# Designing a minibinder for pseudouridine synthase C

The target is bacterial ribosomal large subunit pseudouridine synthase C, or possibly one domain of it.

Target sequence: MKDLSILFENKDCLVINKPAGLAVQGGEGIKTSLDSLLAENYDPRPLLVHRLDRDTSGVILVAKNKEAAARFSSYFAERSQGSQIRKLYLGICSKTPQPSSGVIRLPLEIKGKTKESETRYRLVSENPGIPCSLLELELGSGRMHQIRRHLAQINCPILGDDKYGDFGLNKTLHKSIGLKRLLLHASRLIIPEEGIDITAPLPEYFAPFSLTLAGVFSHDT

Starting binder: MKKTRQEKFAAAMKLIALQSDLVLKLYDFAVKDGDKKLAKETEENFKKMMKRNSKHLFEEFILKQ

In silico complex, binder last:
Amino acid sequence: MKDLSILFENKDCLVINKPAGLAVQGGEGIKTSLDSLLAENYDPRPLLVHRLDRDTSGVILVAKNKEAAARFSSYFAERSQGSQIRKLYLGICSKTPQPSSGVIRLPLEIKGKTKESETRYRLVSENPGIPCSLLELELGSGRMHQIRRHLAQINCPILGDDKYGDFGLNKTLHKSIGLKRLLLHASRLIIPEEGIDITAPLPEYFAPFSLTLAGVFSHDT
Amino acid sequence: MKKTRQEKFAAAMKLIALQSDLVLKLYDFAVKDGDKKLAKETEENFKKMMKRNSKHLFEEFILKQ
Repeated sequence: MKDLSILFENKDCLVINKPAGLAVQGGEGIKTSLDSLLAENYDPRPLLVHRLDRDTSGVILVAKNKEAAARFSSYFAERSQGSQIRKLYLGICSKTPQPSSGVIRLPLEIKGKTKESETRYRLVSENPGIPCSLLELELGSGRMHQIRRHLAQINCPILGDDKYGDFGLNKTLHKSIGLKRLLLHASRLIIPEEGIDITAPLPEYFAPFSLTLAGVFSHDT
Repeated sequence: MKKTRQEKFAAAMKLIALQSDLVLKLYDFAVKDGDKKLAKETEENFKKMMKRNSKHLFEEFILKQ
């Protein structure tokens, strides 16, 4: 598979570390998508069961057959309350949330309909130099742009977010230090029913914002 | 194998250098752009960062002896 990082594969699925800037599904004017790359390399074509934003990097699961697709789709659907699926993200935010951990349940409007939404967060670390914070986030639902919208609604927008972010700050950081990417990463996908617990490493461009001296010191072994 | 004291120190300095470079680039941009508020805030943030780094280094390499 050219240009795709395969994190895990079995007879039913592929788990891929999607790079930022690669759309999941094709559309008008789109030359290359994850879907098209998979179709070039697999017969039969793998089936999409969930999405990540084009600009979000990290873990995405695709199904290798219809039976698996139906099963996986149920884990990601709103009706999956019996599923123990966990979707964890790492995000770099321009401000530190208060309180430092919590649950955002603000409803989101999708195509004129208000949908209940849940994002859990906790502060992992702060960087006082380029002031920003690293958050771990867990989805309780999967609405379009949910994490980006929820963080913006609590005044902690993600760095590099060109829709919901602080556009002036993004422009300044782009011009001064070359920040070009949304700093949101789908870091871990856990589906106990399938024996899946897969972590995608952070892209290298997160390092100046995400690393801490405490983390450096904790790697003694 | 456990990292040596020298290896931990080198890794810490590498991270400090990386983060300091970015803060100084932001400062240089603010000065060049004539943004006095940003330049002042960035200078203050650099000082806070270095104070915090100094504290962490002292705690790790001196107090843990």

Every structure and outcome here comes from a predictive model, with no experimental check.

## The face of helix 1

The first candidate, V23M+L26Q+H56W, scores far below the starting design, which is our reference. In the reference, binder Val23 sits against target Gly129 and Ile130, Leu26 against target Ile130 and Leu173, and His56 against target Leu213. The model cannot place the edited binder with confidence. A polar glutamine between greasy side chains is one plausible cost, and extra bulk at the other positions is another.

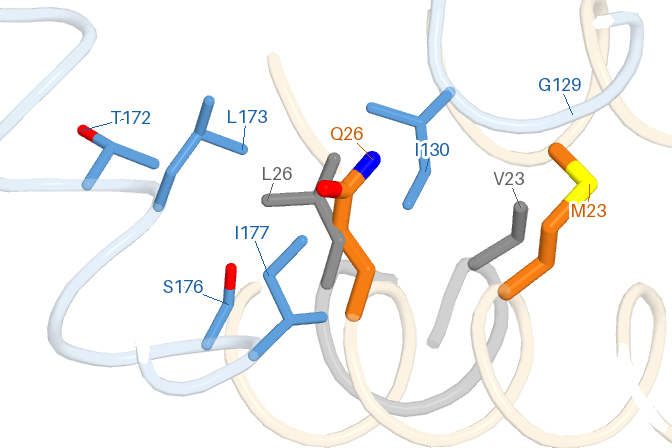
L26Q and V23M near target Gly129, Ile130 and Leu173, with old side chains in gray, new ones in orange and target residues in blue. Here and below, any dashes link polar atoms that lie close in one sampled model; only those that persist from model to model count as bonds in the text.

With K3R+L15K, predicted affinity falls sharply. Binder Lys3, in a loop, only grazes the target, whereas Leu15 nestles against target Leu211, Thr212 and Leu213. No reliable pose emerges, and putting a charge into that largely hydrophobic patch is the likelier problem.

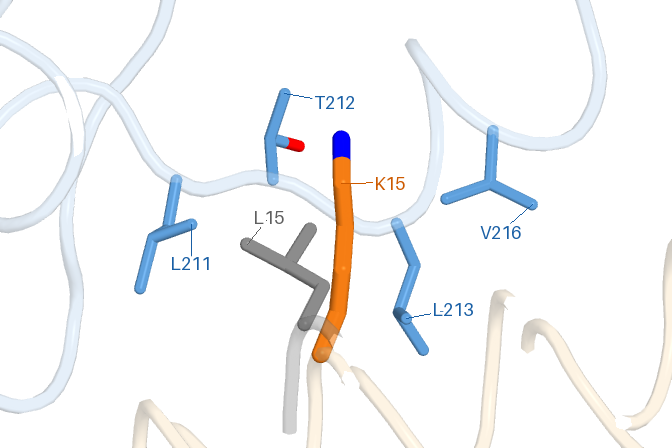
L15K beside target Leu211, Thr212 and Leu213.

L15G+L22I is a poorer predicted binder. Binder Ile22 keeps the leucine's contacts with target Ile177 and Pro208 and adds Ile130. Gly15, having no side chain, gives up the Leu211 to Leu213 patch, and binder Gln19 loses its hydrogen bond to the target's Pro208 backbone. Those losses probably outweigh the gains.

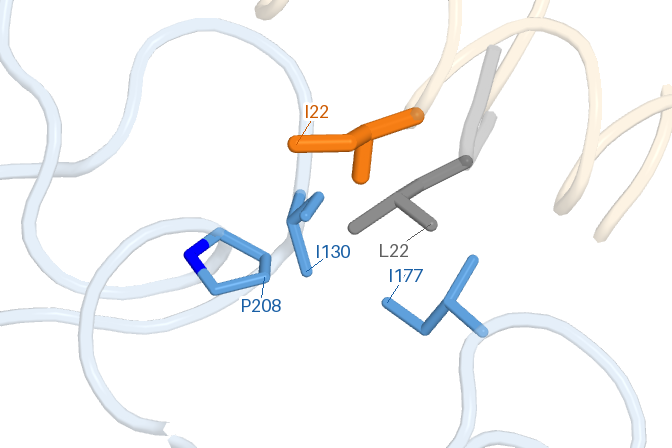
L22I among target Ile130, Ile177 and Pro208.

K3F+Q19Y+M49T is much less likely to bind, by the model, and has no dependable pose. In the reference, the amide of binder Gln19 hydrogen-bonds to the target backbone at Pro208 and Leu211, a geometry tyrosine is unlikely to copy. Threonine also shortens binder Met49, which lies over target Pro128 and Gly129, so the blame may be shared.

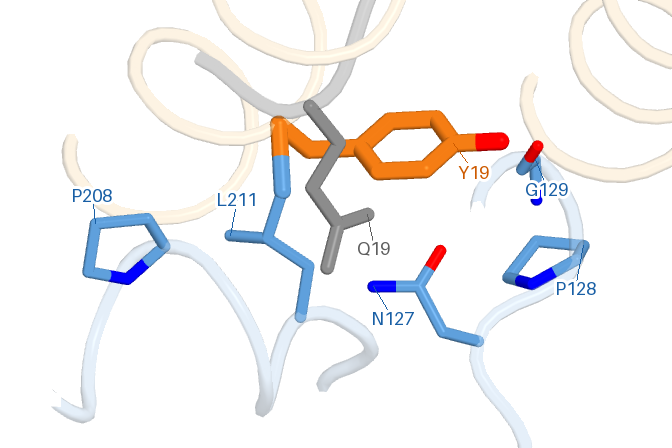
Q19Y near target Asn127, Pro208 and Leu211.

## Outlying positions and the contact with target Leu213

D21N+F58L scores above the reference and replaces it, so both edits carry forward. Neither binder position, 21 in helix 1 or 58 in helix 2, holds a steady target contact before or after. Removing a negative charge or changing how the helices fit together might help, but the contacts do not explain the gain.

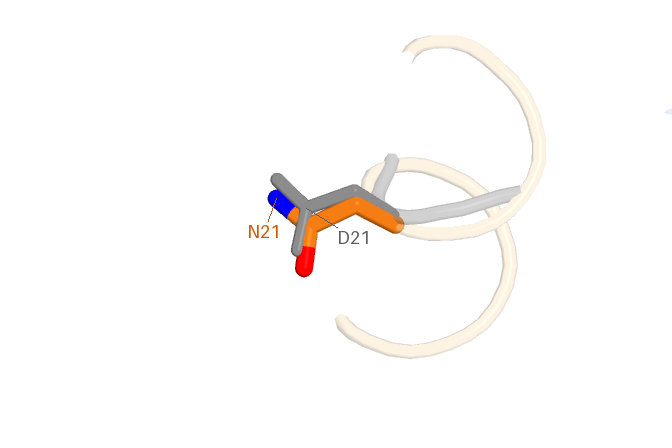
D21N, with no target residue close enough to draw.

S20T+H56K is expected to be a much weaker binder than this new reference. Binder position 20 stays off the interface, and Lys56 rests on target Leu213 as the histidine does. The losses appear in helix 1, where Gln19 drops its hydrogen bond and packing with target Pro208, and Val23 leaves target Ile130.

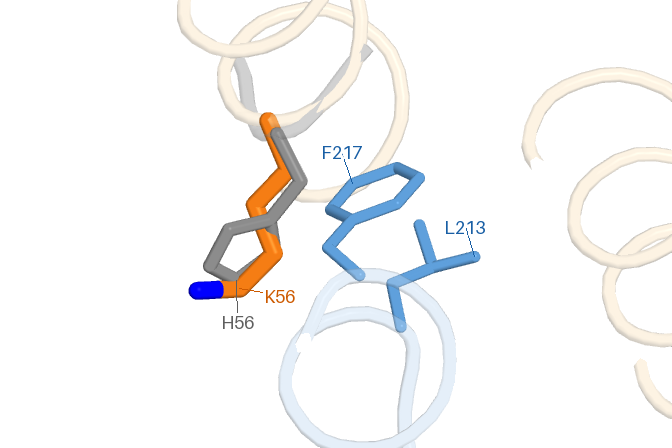
H56K next to target Leu213 and Phe217.

S20T+K51E+H56K also scores below the reference, though less severely. Binder Lys56 again meets target Leu213, and this time Gln19 keeps its hold. The only difference from the previous candidate is K51E, so this charge reversal in helix 2 seems to soften the loss, despite making no steady target contact.

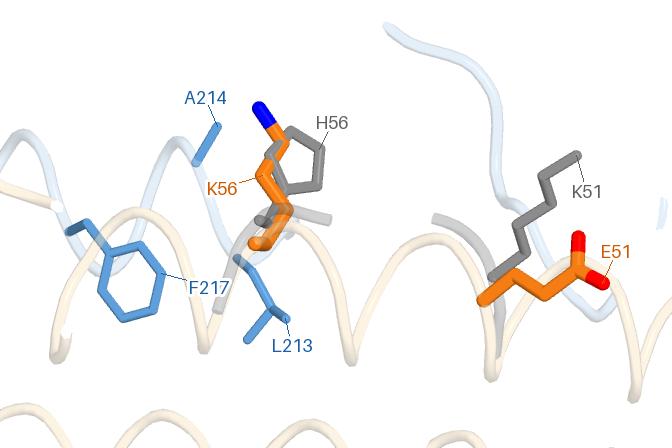
H56K and K51E, shown with target Leu213, Ala214 and Phe217.

## Side-chain size and polarity along both helices

Q19F+L26Y+E60R is a far poorer predicted binder, with no trustworthy pose. Phenylalanine cannot make binder Gln19's hydrogen bonds, tyrosine may crowd the place Leu26 fills beside target Ile130 and Leu173, and arginine reverses the charge of Glu60, which lies against target Phe217. Any of these could contribute.

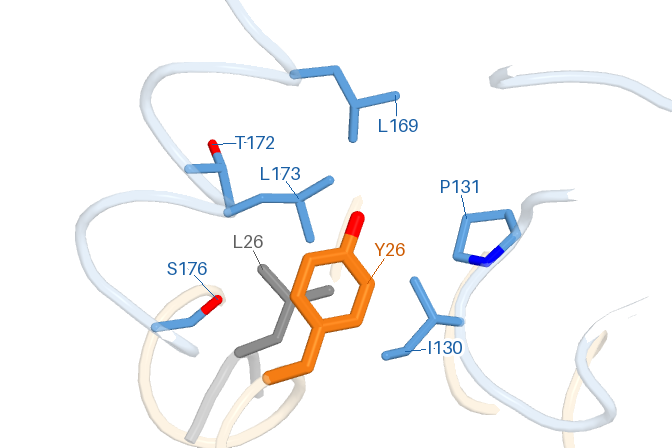
L26Y near target Ile130, Leu173 and Ser176.

Predicted affinity drops steeply for K8F+L15H+Q19L. The edits remove binder Lys8's salt bridge to target Asp220, put a polar ring in place of Leu15, and leave position 19 unable to hydrogen-bond through its side chain. With so much changed and no convincing pose, the effects cannot be separated.

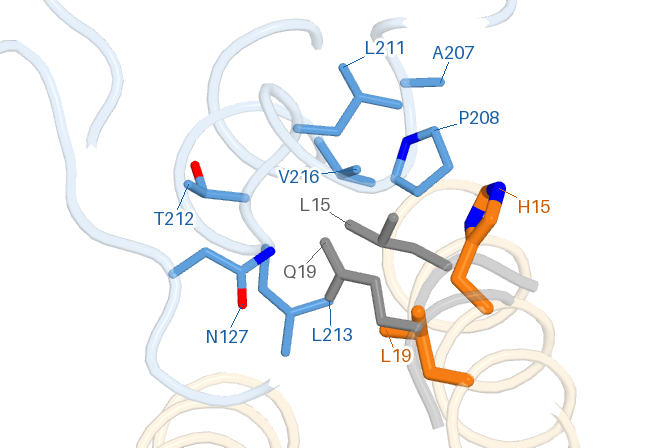
L15H and L15's neighbouring edit Q19L, laid onto the reference pose near target Pro208, Leu211 and Leu213.

A11R+A12L+N45H scores far below the reference. Binder Ala11 just brushes target Val216, Ala12 sits against target Phe217, and Asn45 lies on the target loop at Pro128 and Gly129. Each replacement is larger, so crowding is a reasonable guess, though the model offers no firm pose to test it.

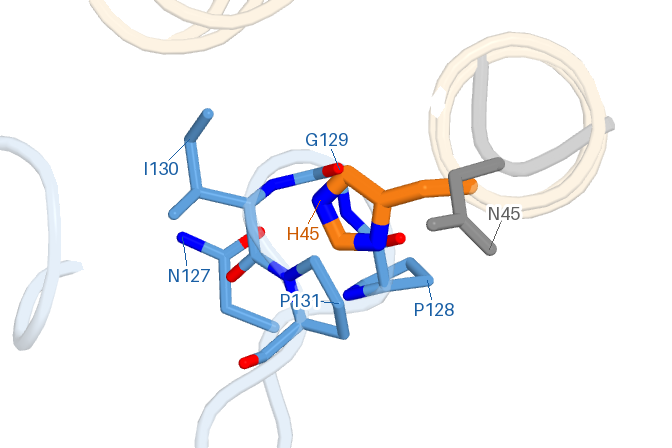
N45H laid onto the reference pose beside target Pro128, Gly129 and Pro131.

By the model, Q19I+F29Y+H56G is far less likely to bind, and its placement is again uncertain. Isoleucine has no amide to take over from binder Gln19, and glycine removes the side chain that His56 lends to target Leu213. The change to binder Phe29, which lies along target Thr172, Lys175 and Ser176, is just an added hydroxyl, but its effect is not isolated.

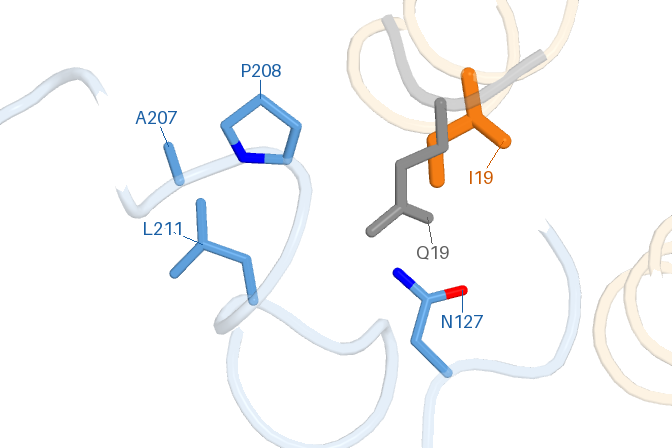
Q19I laid onto the reference pose near target Pro208 and Leu211.

## The target's Leu211 to Phe217 stretch and its neighbours

D33T+H56K is a much poorer predicted binder. Binder position 33, in helix 1, has no steady target contact either way. Lys56 extends beyond target Leu213 to Ala214 and Phe217, while Gln19 stops packing against target Pro208. These modest changes hardly account for so large a drop.

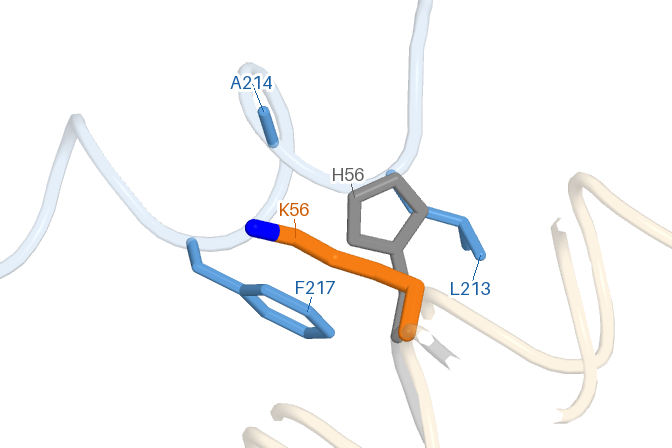
H56K alongside target Leu213, Ala214 and Phe217.

L15S+N45Q is expected to bind far more weakly. Small, polar Ser15 keeps only a glancing touch on target Thr212, and Gln45 merely skims the target's Pro128 loop. Binder Ile16 also leaves target Leu213, and Gln19 loses its hydrogen bond to target Pro208. As with glycine, shrinking position 15 may unseat its neighbours.

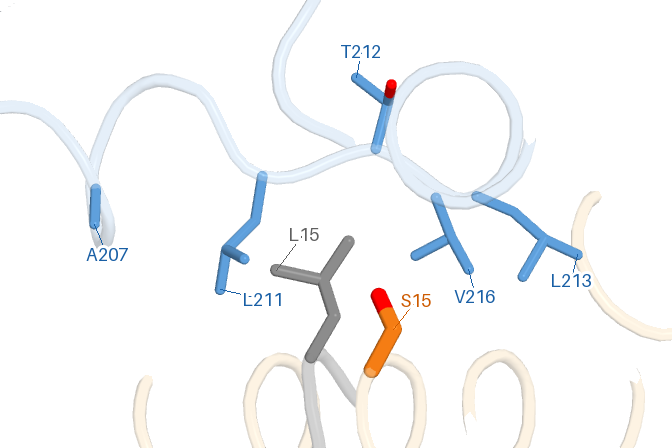
L15S facing target Leu211, Thr212 and Leu213.

With R52Y+N53Y+K64Y, predicted affinity falls. Binder Arg52's hydrogen bond to the target's Glu126 backbone and its contact with Pro128 disappear. Tyr52 and Tyr53 both settle around target Leu213 and Phe217, while Tyr64 stays clear. The binder shifts, taking Leu15 off its usual patch toward target Val216, which suggests that the new aromatic contacts come at the expense of the original fit.

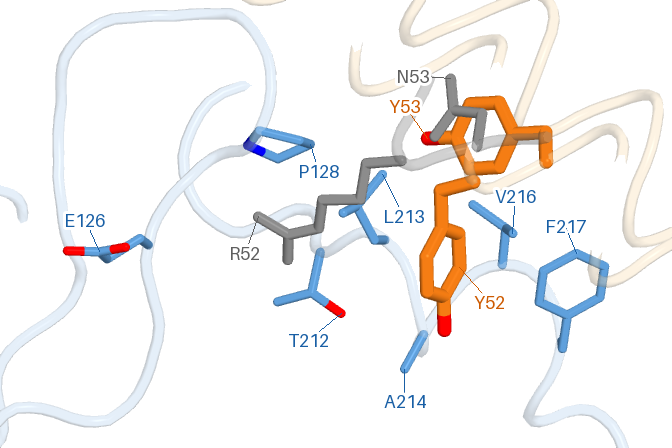
R52Y and N53Y, with target Glu126, Pro128, Leu213 and Phe217.

H56G+E60P+F61Y scores far below the reference. Binder Gly56 and Pro60 make no steady target contact, and Tyr61 trades the phenylalanine's place on target Phe217 for a faint touch on Leu213. The pose changes, and binder Ala12, Ile16 and Leu18 lose contacts too. Glycine and proline both tend to destabilize helices, so the end of helix 2 may no longer support the interface.

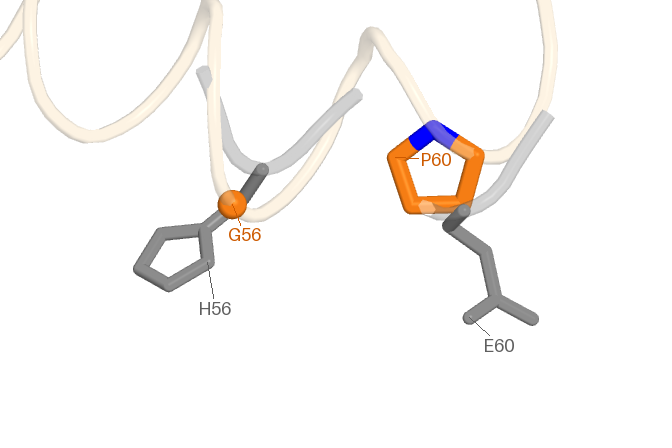
H56G and E60P, with the reference binder laid onto the new pose and no target residue near enough to draw.

A12V+K48W+N53I is much less likely to bind, according to the model. Binder Val12 adds target Val216 to its Phe217 contact, Ile53 stays on target Leu213, and Trp48 finds no steady partner. Yet binder Leu15 slides off Leu211, Thr212 and Leu213. The larger residue at 12 could be nudging helix 1 out of place, although the other edits may contribute.

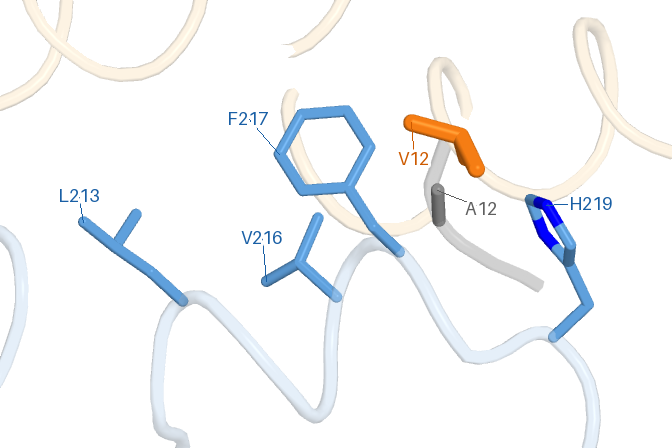
A12V near target Val216 and Phe217.

For K8Y+F61V, predicted affinity falls a long way. Binder Tyr8 cannot form the lysine's salt bridge with target Asp220 and scarcely reaches it, while the smaller Val61 still meets target Phe217. Farther along, binder Leu18 and Gln19 both let go of target Pro208, hinting that changes at this end travel along helix 1.

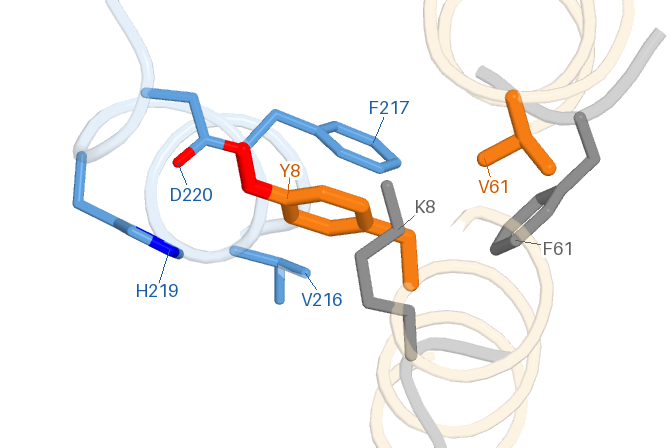
K8Y and F61V, shown with target Val216, Phe217 and Asp220.

D33T+K51E+H56K is a better predicted binder and becomes the reference. Binder Lys56 spans target Leu213, Ala214 and Phe217, presumably using the hydrocarbon part of its side chain. Binder Lys8 and Phe9 join in around Phe217 as Phe61 leaves it, and Met49 gains target Pro128. Since D33T+H56K scores far lower, K51E makes the difference in this setting. Neither Thr33 nor Glu51 steadily touches the target, so the benefit is probably indirect, perhaps through the binder's charge balance.

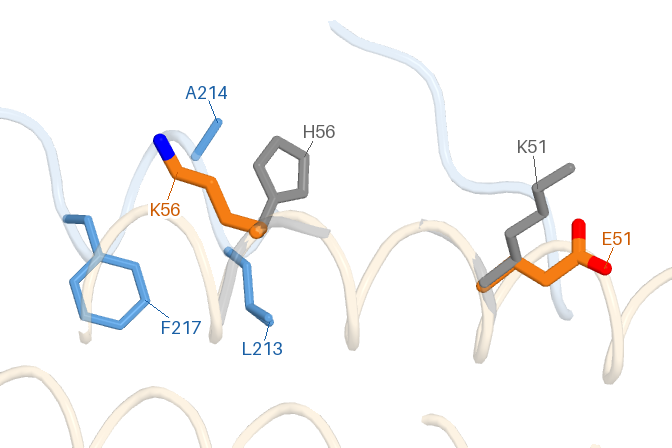
H56K and K51E, with target Leu213, Ala214 and Phe217 drawn.

## The whole interface

The best design overall carries D21N+D33T+K51E+H56K+F58L. It scores far above the starting binder, and the model is confident in its interface.

Final binder: MKKTRQEKFAAAMKLIALQSNLVLKLYDFAVKTGDKKLAKETEENFKKMMERNSKKLLEEFILKQ

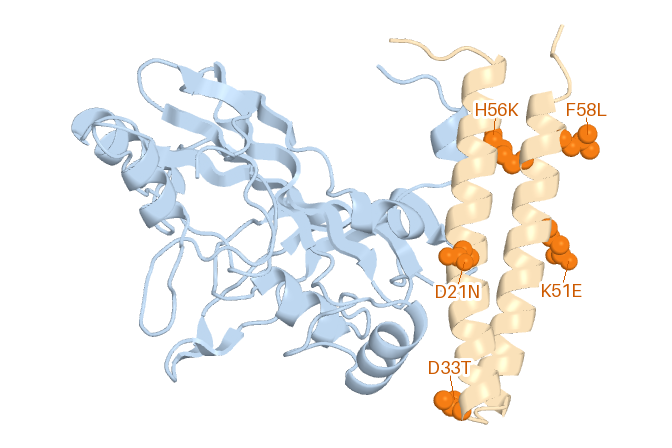
The final complex, with the target in pale blue, the binder in pale orange and side chains that differ from the start as orange spheres.

For this target, the predictions favor a mostly hydrophobic stripe along helix 1 with a polar anchor in its middle. Binder Leu15 and Ile16 cover the target's Leu211 to Leu213 patch, and Leu18 and Leu22 flank target Pro208. Val23 and Leu26 meet target Ile130, and Phe29 lies along the target helix around Lys175. The anchor is Gln19, hydrogen-bonded to the target backbone at Pro208 and Leu211. Every candidate that replaces Leu15 or Gln19 scores lower, though always with other edits present.

On helix 2, the predictions favor Asn45 and Met49 against the target loop around Gly129, and Arg52 hydrogen-bonding to target Glu126 and Asn127. Target Phe217 is ringed by the small binder Ala12 together with Lys8, Phe9, Lys56, Leu57 and Glu60. Lysine at 56 is favored only in company with both Glu51 and Thr33, a reminder that positions away from the interface deserve testing too.

The modelled results argue against small or polar residues at binder position 15, hydrophobic or aromatic replacements at 19, extra bulk at 12, and glycine or proline late in helix 2. Above all, they discourage gaining new contacts at the cost of helix 1's seat on target Pro208 and Leu211 to Leu213.